Engineer: The target is a gamma-glutamylcyclotransferase AIG2-like domain-containing protein from Pseudomonadota.

Target sequence: MTASAAPARRIPVFFYGSFIRPDVMARGGLHPDRVEVARLDGFDIRIDPHASISRSPSHAICGIVVQASHDELGRLYAQGGVGVFLPEAVVVSTADHRLLPVLCYISPAHGGQPPDLDYLARLVAAGREHGFPAWYLDRLVALGTPVAAD

Starting minibinder: MFNFDKYNGNSDGLTRDEKMGYALMILIEHLKESGIYSDIRHEFLIKHMKEDLPPEYFKVLKKRFLKVVQ

Predicted starting complex, target first:
């Protein structure tokens, strides 16, 4: 907590995984006033078994920006079953080409597990509901398709 | 020059370097408020500050970061 007793300061955060779903945010105690669709350049996404991202200069991902307090974010990522995520600083772009400085939680560890297909279907459905661009929705869908053996 | 102490939370009109500097300031504040930190994150964060920012921003933000981790 700050030294002040004033209402908690909210900061912008970019979500790209389960927390793009309003029902998942609400279960974690987060009820944002506003949601903006945004793109994060220089990152790529994998589903192994859930959404994980890593730096990749030629790729981009989509997500949403919401405002949340430090305490809300701490509680959200401390929930059982969420796994280990650590905050990073990034700049995202909106559909109207604004650049927003935001916080982004990223898992430092990546599993080699296959995609959780039910999870991926829910992620795609939520992305479609938010209006993510077709190129990104198509990419997410493709992540659920096994790589053909030679 | 951009003064991170006097920034009012509105990033409109800032350059990309200023926005990245502000994003790093948000991260430093969050690490302080949440208590989340590791040595791997420390080294990684300092490297990104040095690579991603003009030298004058790097000097300011590195000093603020070190206060959080001490």

All structures and outcomes here come from computational prediction, not measurement, and real binding may differ.

What do K19T and E33D do in the binder's first helix?

Analyst: Predicted binding is essentially unchanged. T19 loses the lysine's hydrogen bond to the backbone of target L99, but binder S11 picks one up, perhaps compensating. D33 still touches target H70, though near the like charge of D71. The starting design remains the parent.

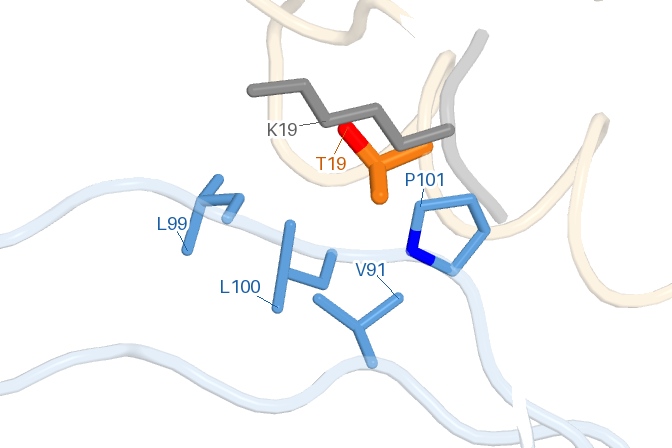
K19T beside target V91, L99, L100 and P101, with the old side chain gray, the new one orange and target residues blue. Throughout, dashed lines are the polar contacts of just the one model drawn; some don't hold up in repeat predictions, and the text doesn't count them.

Engineer: What about L27I, E29M, E33I and F44D?

Analyst: Predicted binding is greatly reduced, and the binder cannot be placed reliably. In the parent, L27 lies across target P87, E88, A89 and L103, while E29 pairs with target R9. Disturbing either could matter, but the four substitutions cannot be separated.

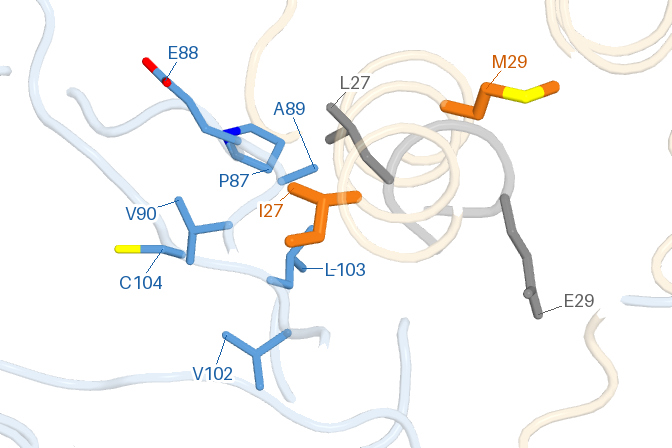
L27I and E29M overlaid on the parent's pose, with target P87, E88, A89 and L103.

Engineer: And K19M, Y22L, I26V and E29Q, all in the first helix?

Analyst: They are predicted to be tolerated, without displacing the parent. M19 and L22 still cover target P101. The smaller V26 keeps target I11 but loses P12 and L103, and Q29 gives up the salt bridge to target R9.

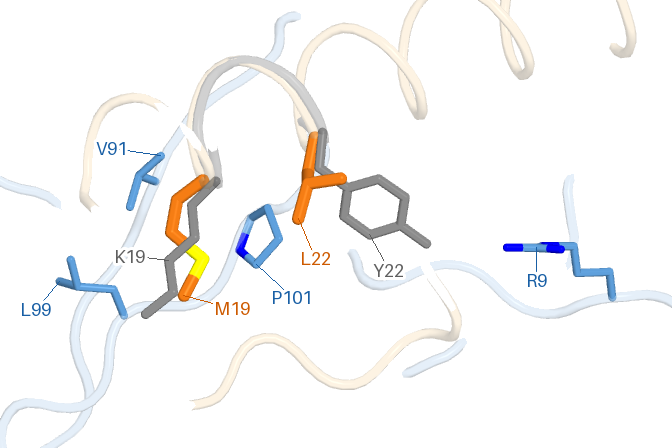
K19M and Y22L with target R9, V91, L99 and P101.

Engineer: How does a design with R16L, H30S, E33S and F44R fare?

Analyst: It comes out far behind in the prediction, with no dependable bound arrangement. The parent's H30 hydrogen-bonds to target H70 and Y105 while nestling against L73, P87 and L103. Serine is probably too short to do that, though the other substitutions may contribute.

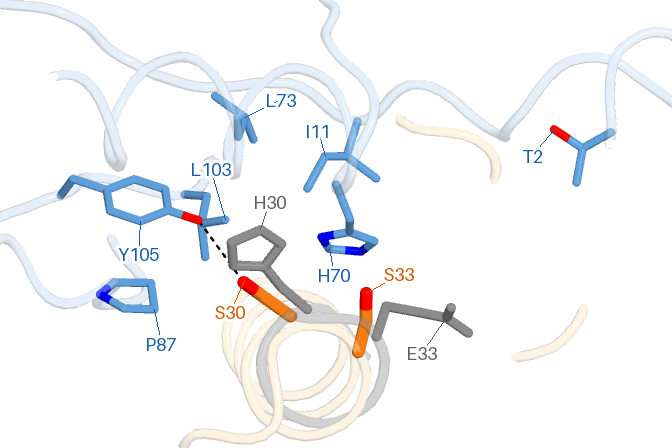
H30S and E33S with target H70, L73, P87, L103 and Y105.

Engineer: What does E29Q do alone?

Analyst: It is predicted to diminish binding. The binder's glutamate forms a salt bridge with target R9 and a hydrogen bond with H70, whereas neutral glutamine only grazes both. The charge seems useful here, although the contacts don't explain why the same substitution is tolerated in the earlier combination.

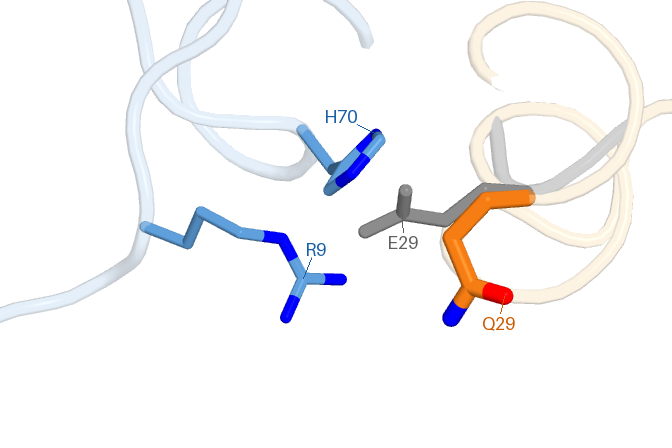
E29Q with target R9 and H70.

Engineer: Suppose we take R16Q in the first helix and H48W in the second?

Analyst: The pair is predicted to be very damaging, leaving the binder's placement uncertain. In the parent, R16 only brushes target V91 and L99, while H48 rests on target R55. Tryptophan may be too bulky there, but its effect isn't isolated.

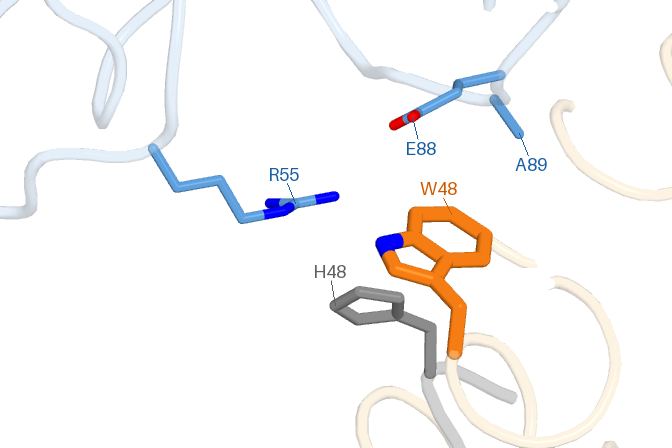
H48W with target R55, E88 and A89.

Engineer: What happens with L24D and E33D?

Analyst: Predicted binding stays about level, so the parent stands. D24 largely withdraws from target A89, while D33 stays on target H70. The binder shifts, bringing its I26 onto target P101 and its H30 onto target I11, which may offset the loss.

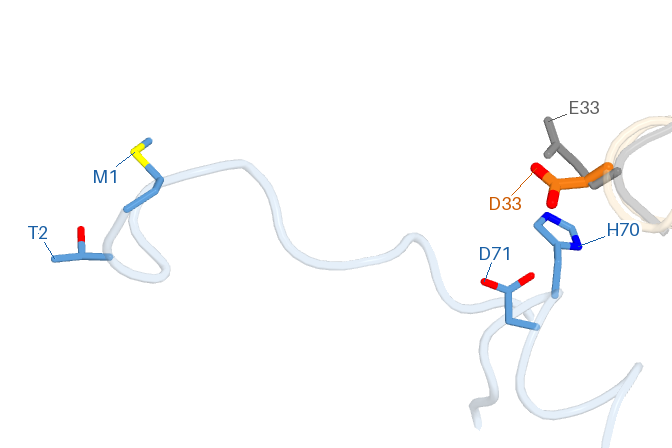
E33D with target M1, T2, H70 and D71.

Engineer: And L24Y by itself?

Analyst: It is predicted to boost binding greatly, and this design becomes the parent. Tyrosine sits against A89 on a target strand, as leucine does. Binder H30 gains target I11, and binder M20 leaves target A89. The broad ring may seat the helix better, but these modest changes don't explain so large a gain.

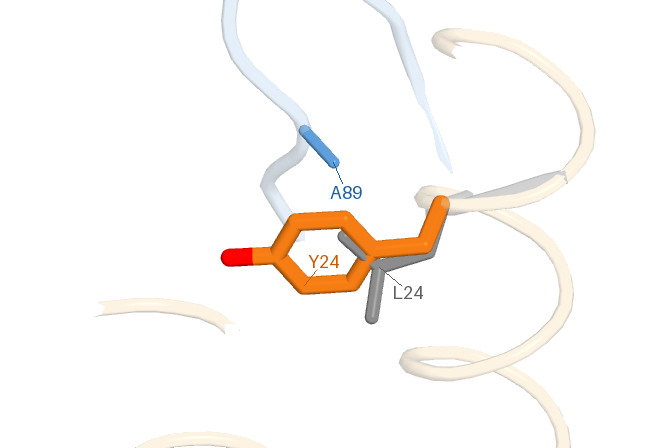
L24Y with target A89.

Engineer: What about I40F in the second helix?

Analyst: Predicted binding is about the same, and the parent is kept. Neither side chain holds a consistent contact with the target, so the added ring apparently has little to work with.

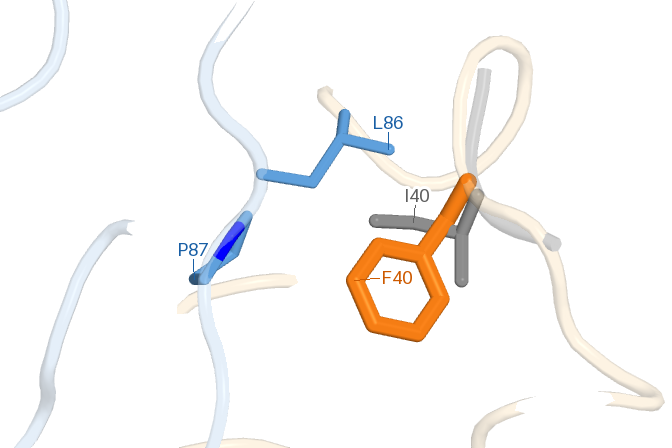
I40F with target L86 and P87.

Engineer: And F44R, a turn further along?

Analyst: It is predicted to be tolerated, but isn't carried forward. Phenylalanine only skims target E88, and arginine makes no lasting contact in this design despite its complementary charge.

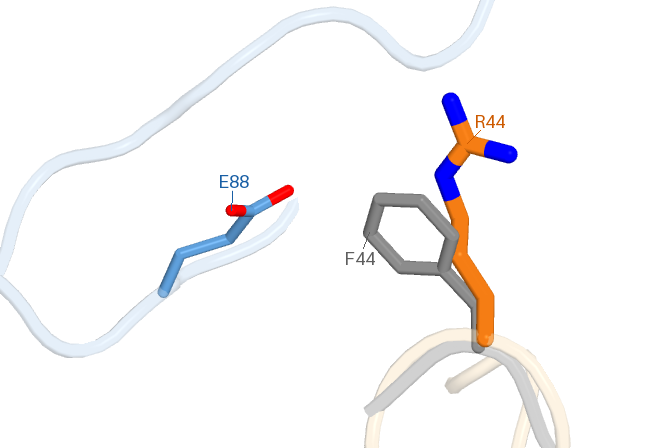
F44R with target E88.

Engineer: How do Y7D, S11W, Y24W and L45V do together?

Analyst: They come out level in the prediction, so the parent stays. In the binder's loop, D7 replaces a hydrogen bond to target R9 with a salt bridge, and W11 reaches target L100 as well as P101. W24 keeps target A89, suggesting another large ring can serve there. Binder position 45 has no stable contact either way.

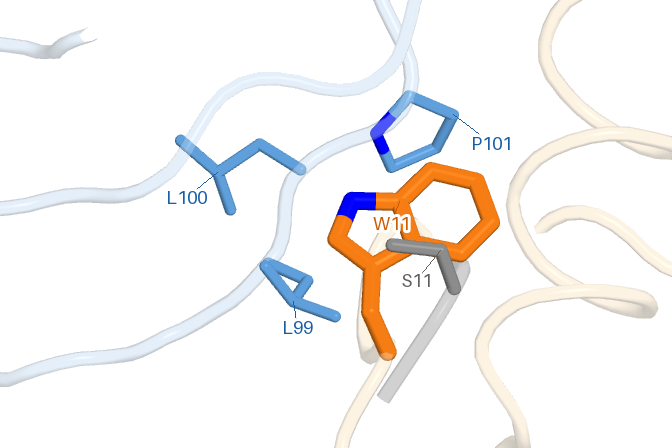
S11W with target L99, L100 and P101.

Engineer: What does F44H do?

Analyst: It leaves predicted binding practically unchanged. Histidine turns a glancing contact with target E88 into a hydrogen bond, which may only repay the cost of removing water from the polar groups. The parent keeps F44.

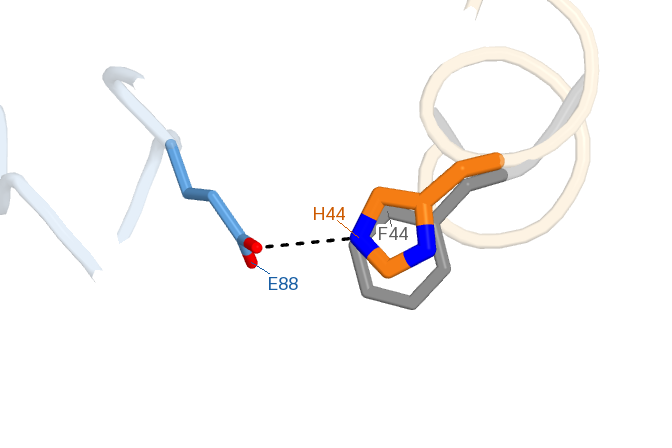
F44H with target E88.

Engineer: What about S34T with R41L?

Analyst: Predicted binding is improved, making this the new parent. T34, at the end of the first helix, reaches target H70, where serine has no regular contact. In the second helix, R41 only brushes target P108, whereas L41 settles against target L86 and P87. Both add nonpolar packing, so either or both could be responsible.

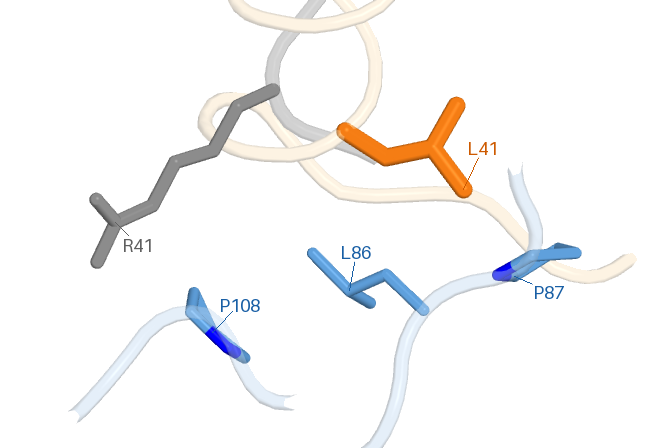
R41L with target L86, P87 and P108.

Engineer: And E29Q with H30Q?

Analyst: They are predicted to diminish binding sharply, and no trustworthy complex emerges. Glutamine offers neither the charge that binder E29 presents to target R9 nor the ring that binder H30 fits among target H70, L73 and Y105. The drop exceeds that of E29Q alone on an earlier parent, suggesting that H30 matters.

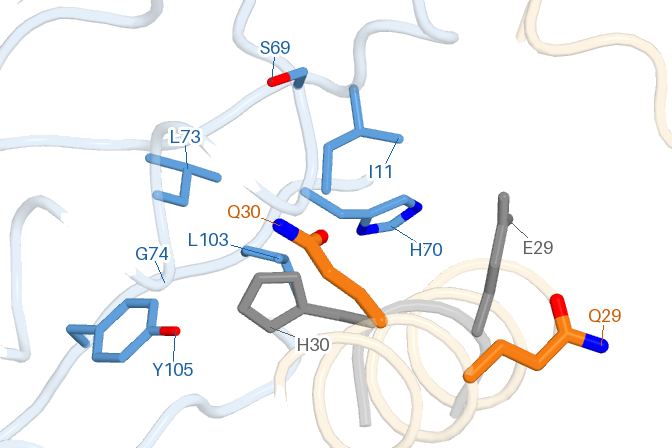
H30Q and E29Q overlaid on the parent's pose, with target I11, H70, L73, L103 and Y105.

Engineer: How about R16Q, K19Y, E29R and I36V?

Analyst: This design comes out behind in the prediction. R29 puts a positive charge beside target R9, probably turning attraction into repulsion. Y19 gains target V91 but loses the hydrogen bond to L99, and the shorter V36, in the connecting loop, keeps target P87 but loses Y105. Any of these could contribute.

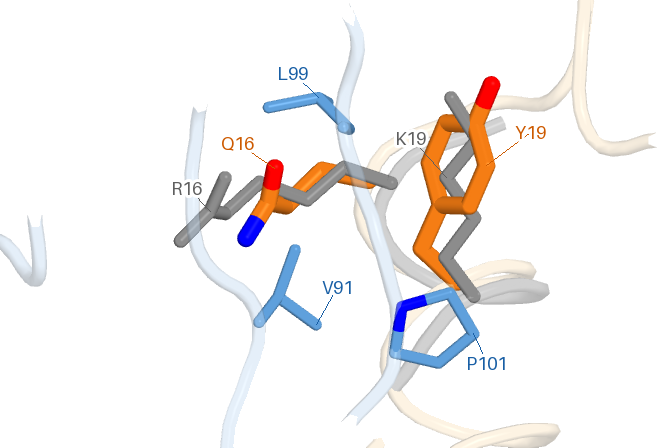
K19Y and R16Q with target V91, L99 and P101.

Engineer: What follows from S11Y, L27I, L31Y and T34R?

Analyst: Predicted binding is strongly reduced. Locally, little looks amiss: Y11 and I27 keep the same neighbours, Y31 leans on target P87, and R34 gains a salt bridge to target D71. However, binder I40, L41 and H48 lose target L86, P87 and R55 respectively, so the second helix may be seated less well.

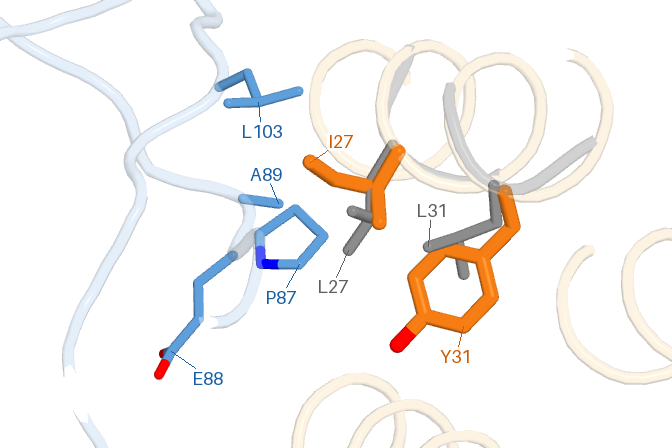
L27I and L31Y with target P87, E88, A89 and L103.

Engineer: And S11P, Y22V, L31I and F44R?

Analyst: The set is predicted to be advantageous, and all four pass into the parent. P11 and V22 both keep target P101, while I31 loses a faint contact with target P87. R44 retains target P108 and adds a salt bridge to E88. That bridge is a plausible contributor, but F44R alone is neutral on an earlier parent, so any benefit would seem to depend on its surroundings.

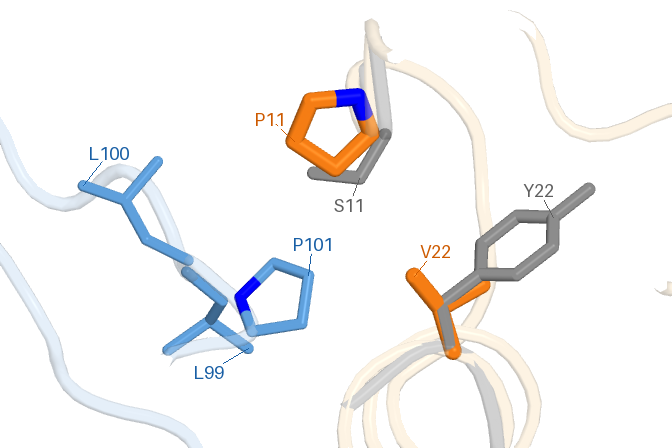
S11P and Y22V with target L99, L100 and P101.

Engineer: What about L27V, E29D, Y37D and H48F?

Analyst: Predicted binding is roughly unchanged, and the parent stays. V27 keeps the leucine's target neighbours, while the shorter D29 loses the salt bridge to target R9. F48 lies against target R55 and E88 without the histidine's hydrogen bond. Binder position 37 makes no persistent contact before or after.

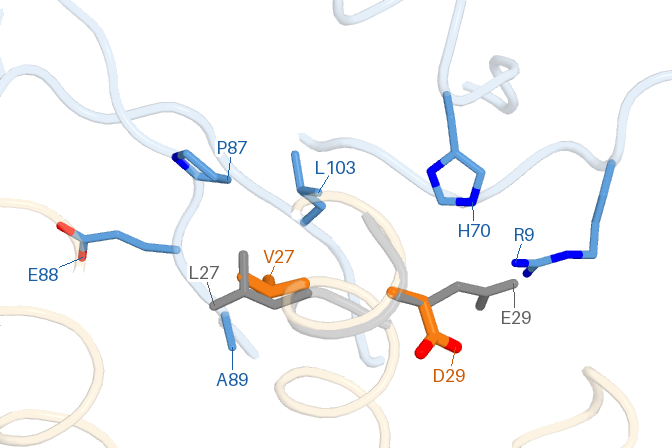
L27V and E29D with target R9, H70, P87, E88, A89 and L103.

Engineer: Which design is best overall?

Analyst: The one carrying S11P, Y22V, L24Y, L31I, S34T, R41L and F44R. It comes out far ahead of the start in the prediction, with a confidently modelled interface.

Its sequence: MFNFDKYNGNPDGLTRDEKMGVAYMILIEHIKETGIYSDILHERLIKHMKEDLPPEYFKVLKKRFLKVVQ

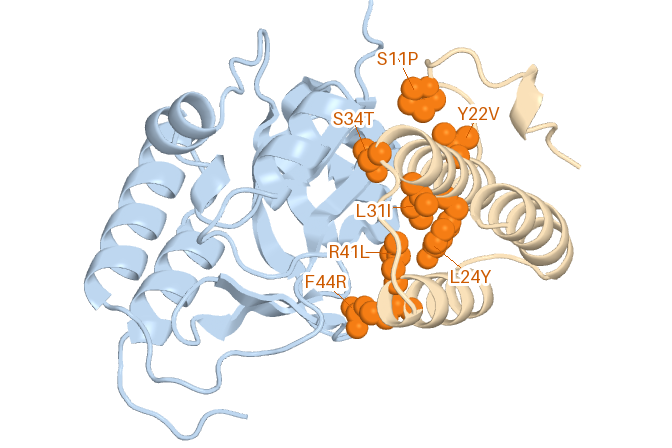
The final complex, with the target pale blue, the binder pale orange and side chains that differ from the start as orange spheres.

Engineer: What does this target want from a binder?

Analyst: The predictions favor a helix that lays nonpolar side chains, here A23, I26 and L27, across the target's strands around I11, A89, P101 and L103. A large aromatic residue suits binder position 24, where tyrosine gives the only gain traced to a single substitution. Further along, they favor binder H30, hydrogen-bonded to target H70 and Y105, and less strictly E29, paired with target R9.

In the second helix, they favor nonpolar L41 against target L86 and P87, and positive R44 near target E88, though both gains come in combinations. Binder positions 11, 19 and 22 accept varied side chains.

They argue against replacing binder H30, since both designs lacking it fall far behind. E29R, L27I and H48W also warrant caution, though each appears only alongside other substitutions. An extra hydrogen bond or salt bridge does not by itself ensure better predicted binding.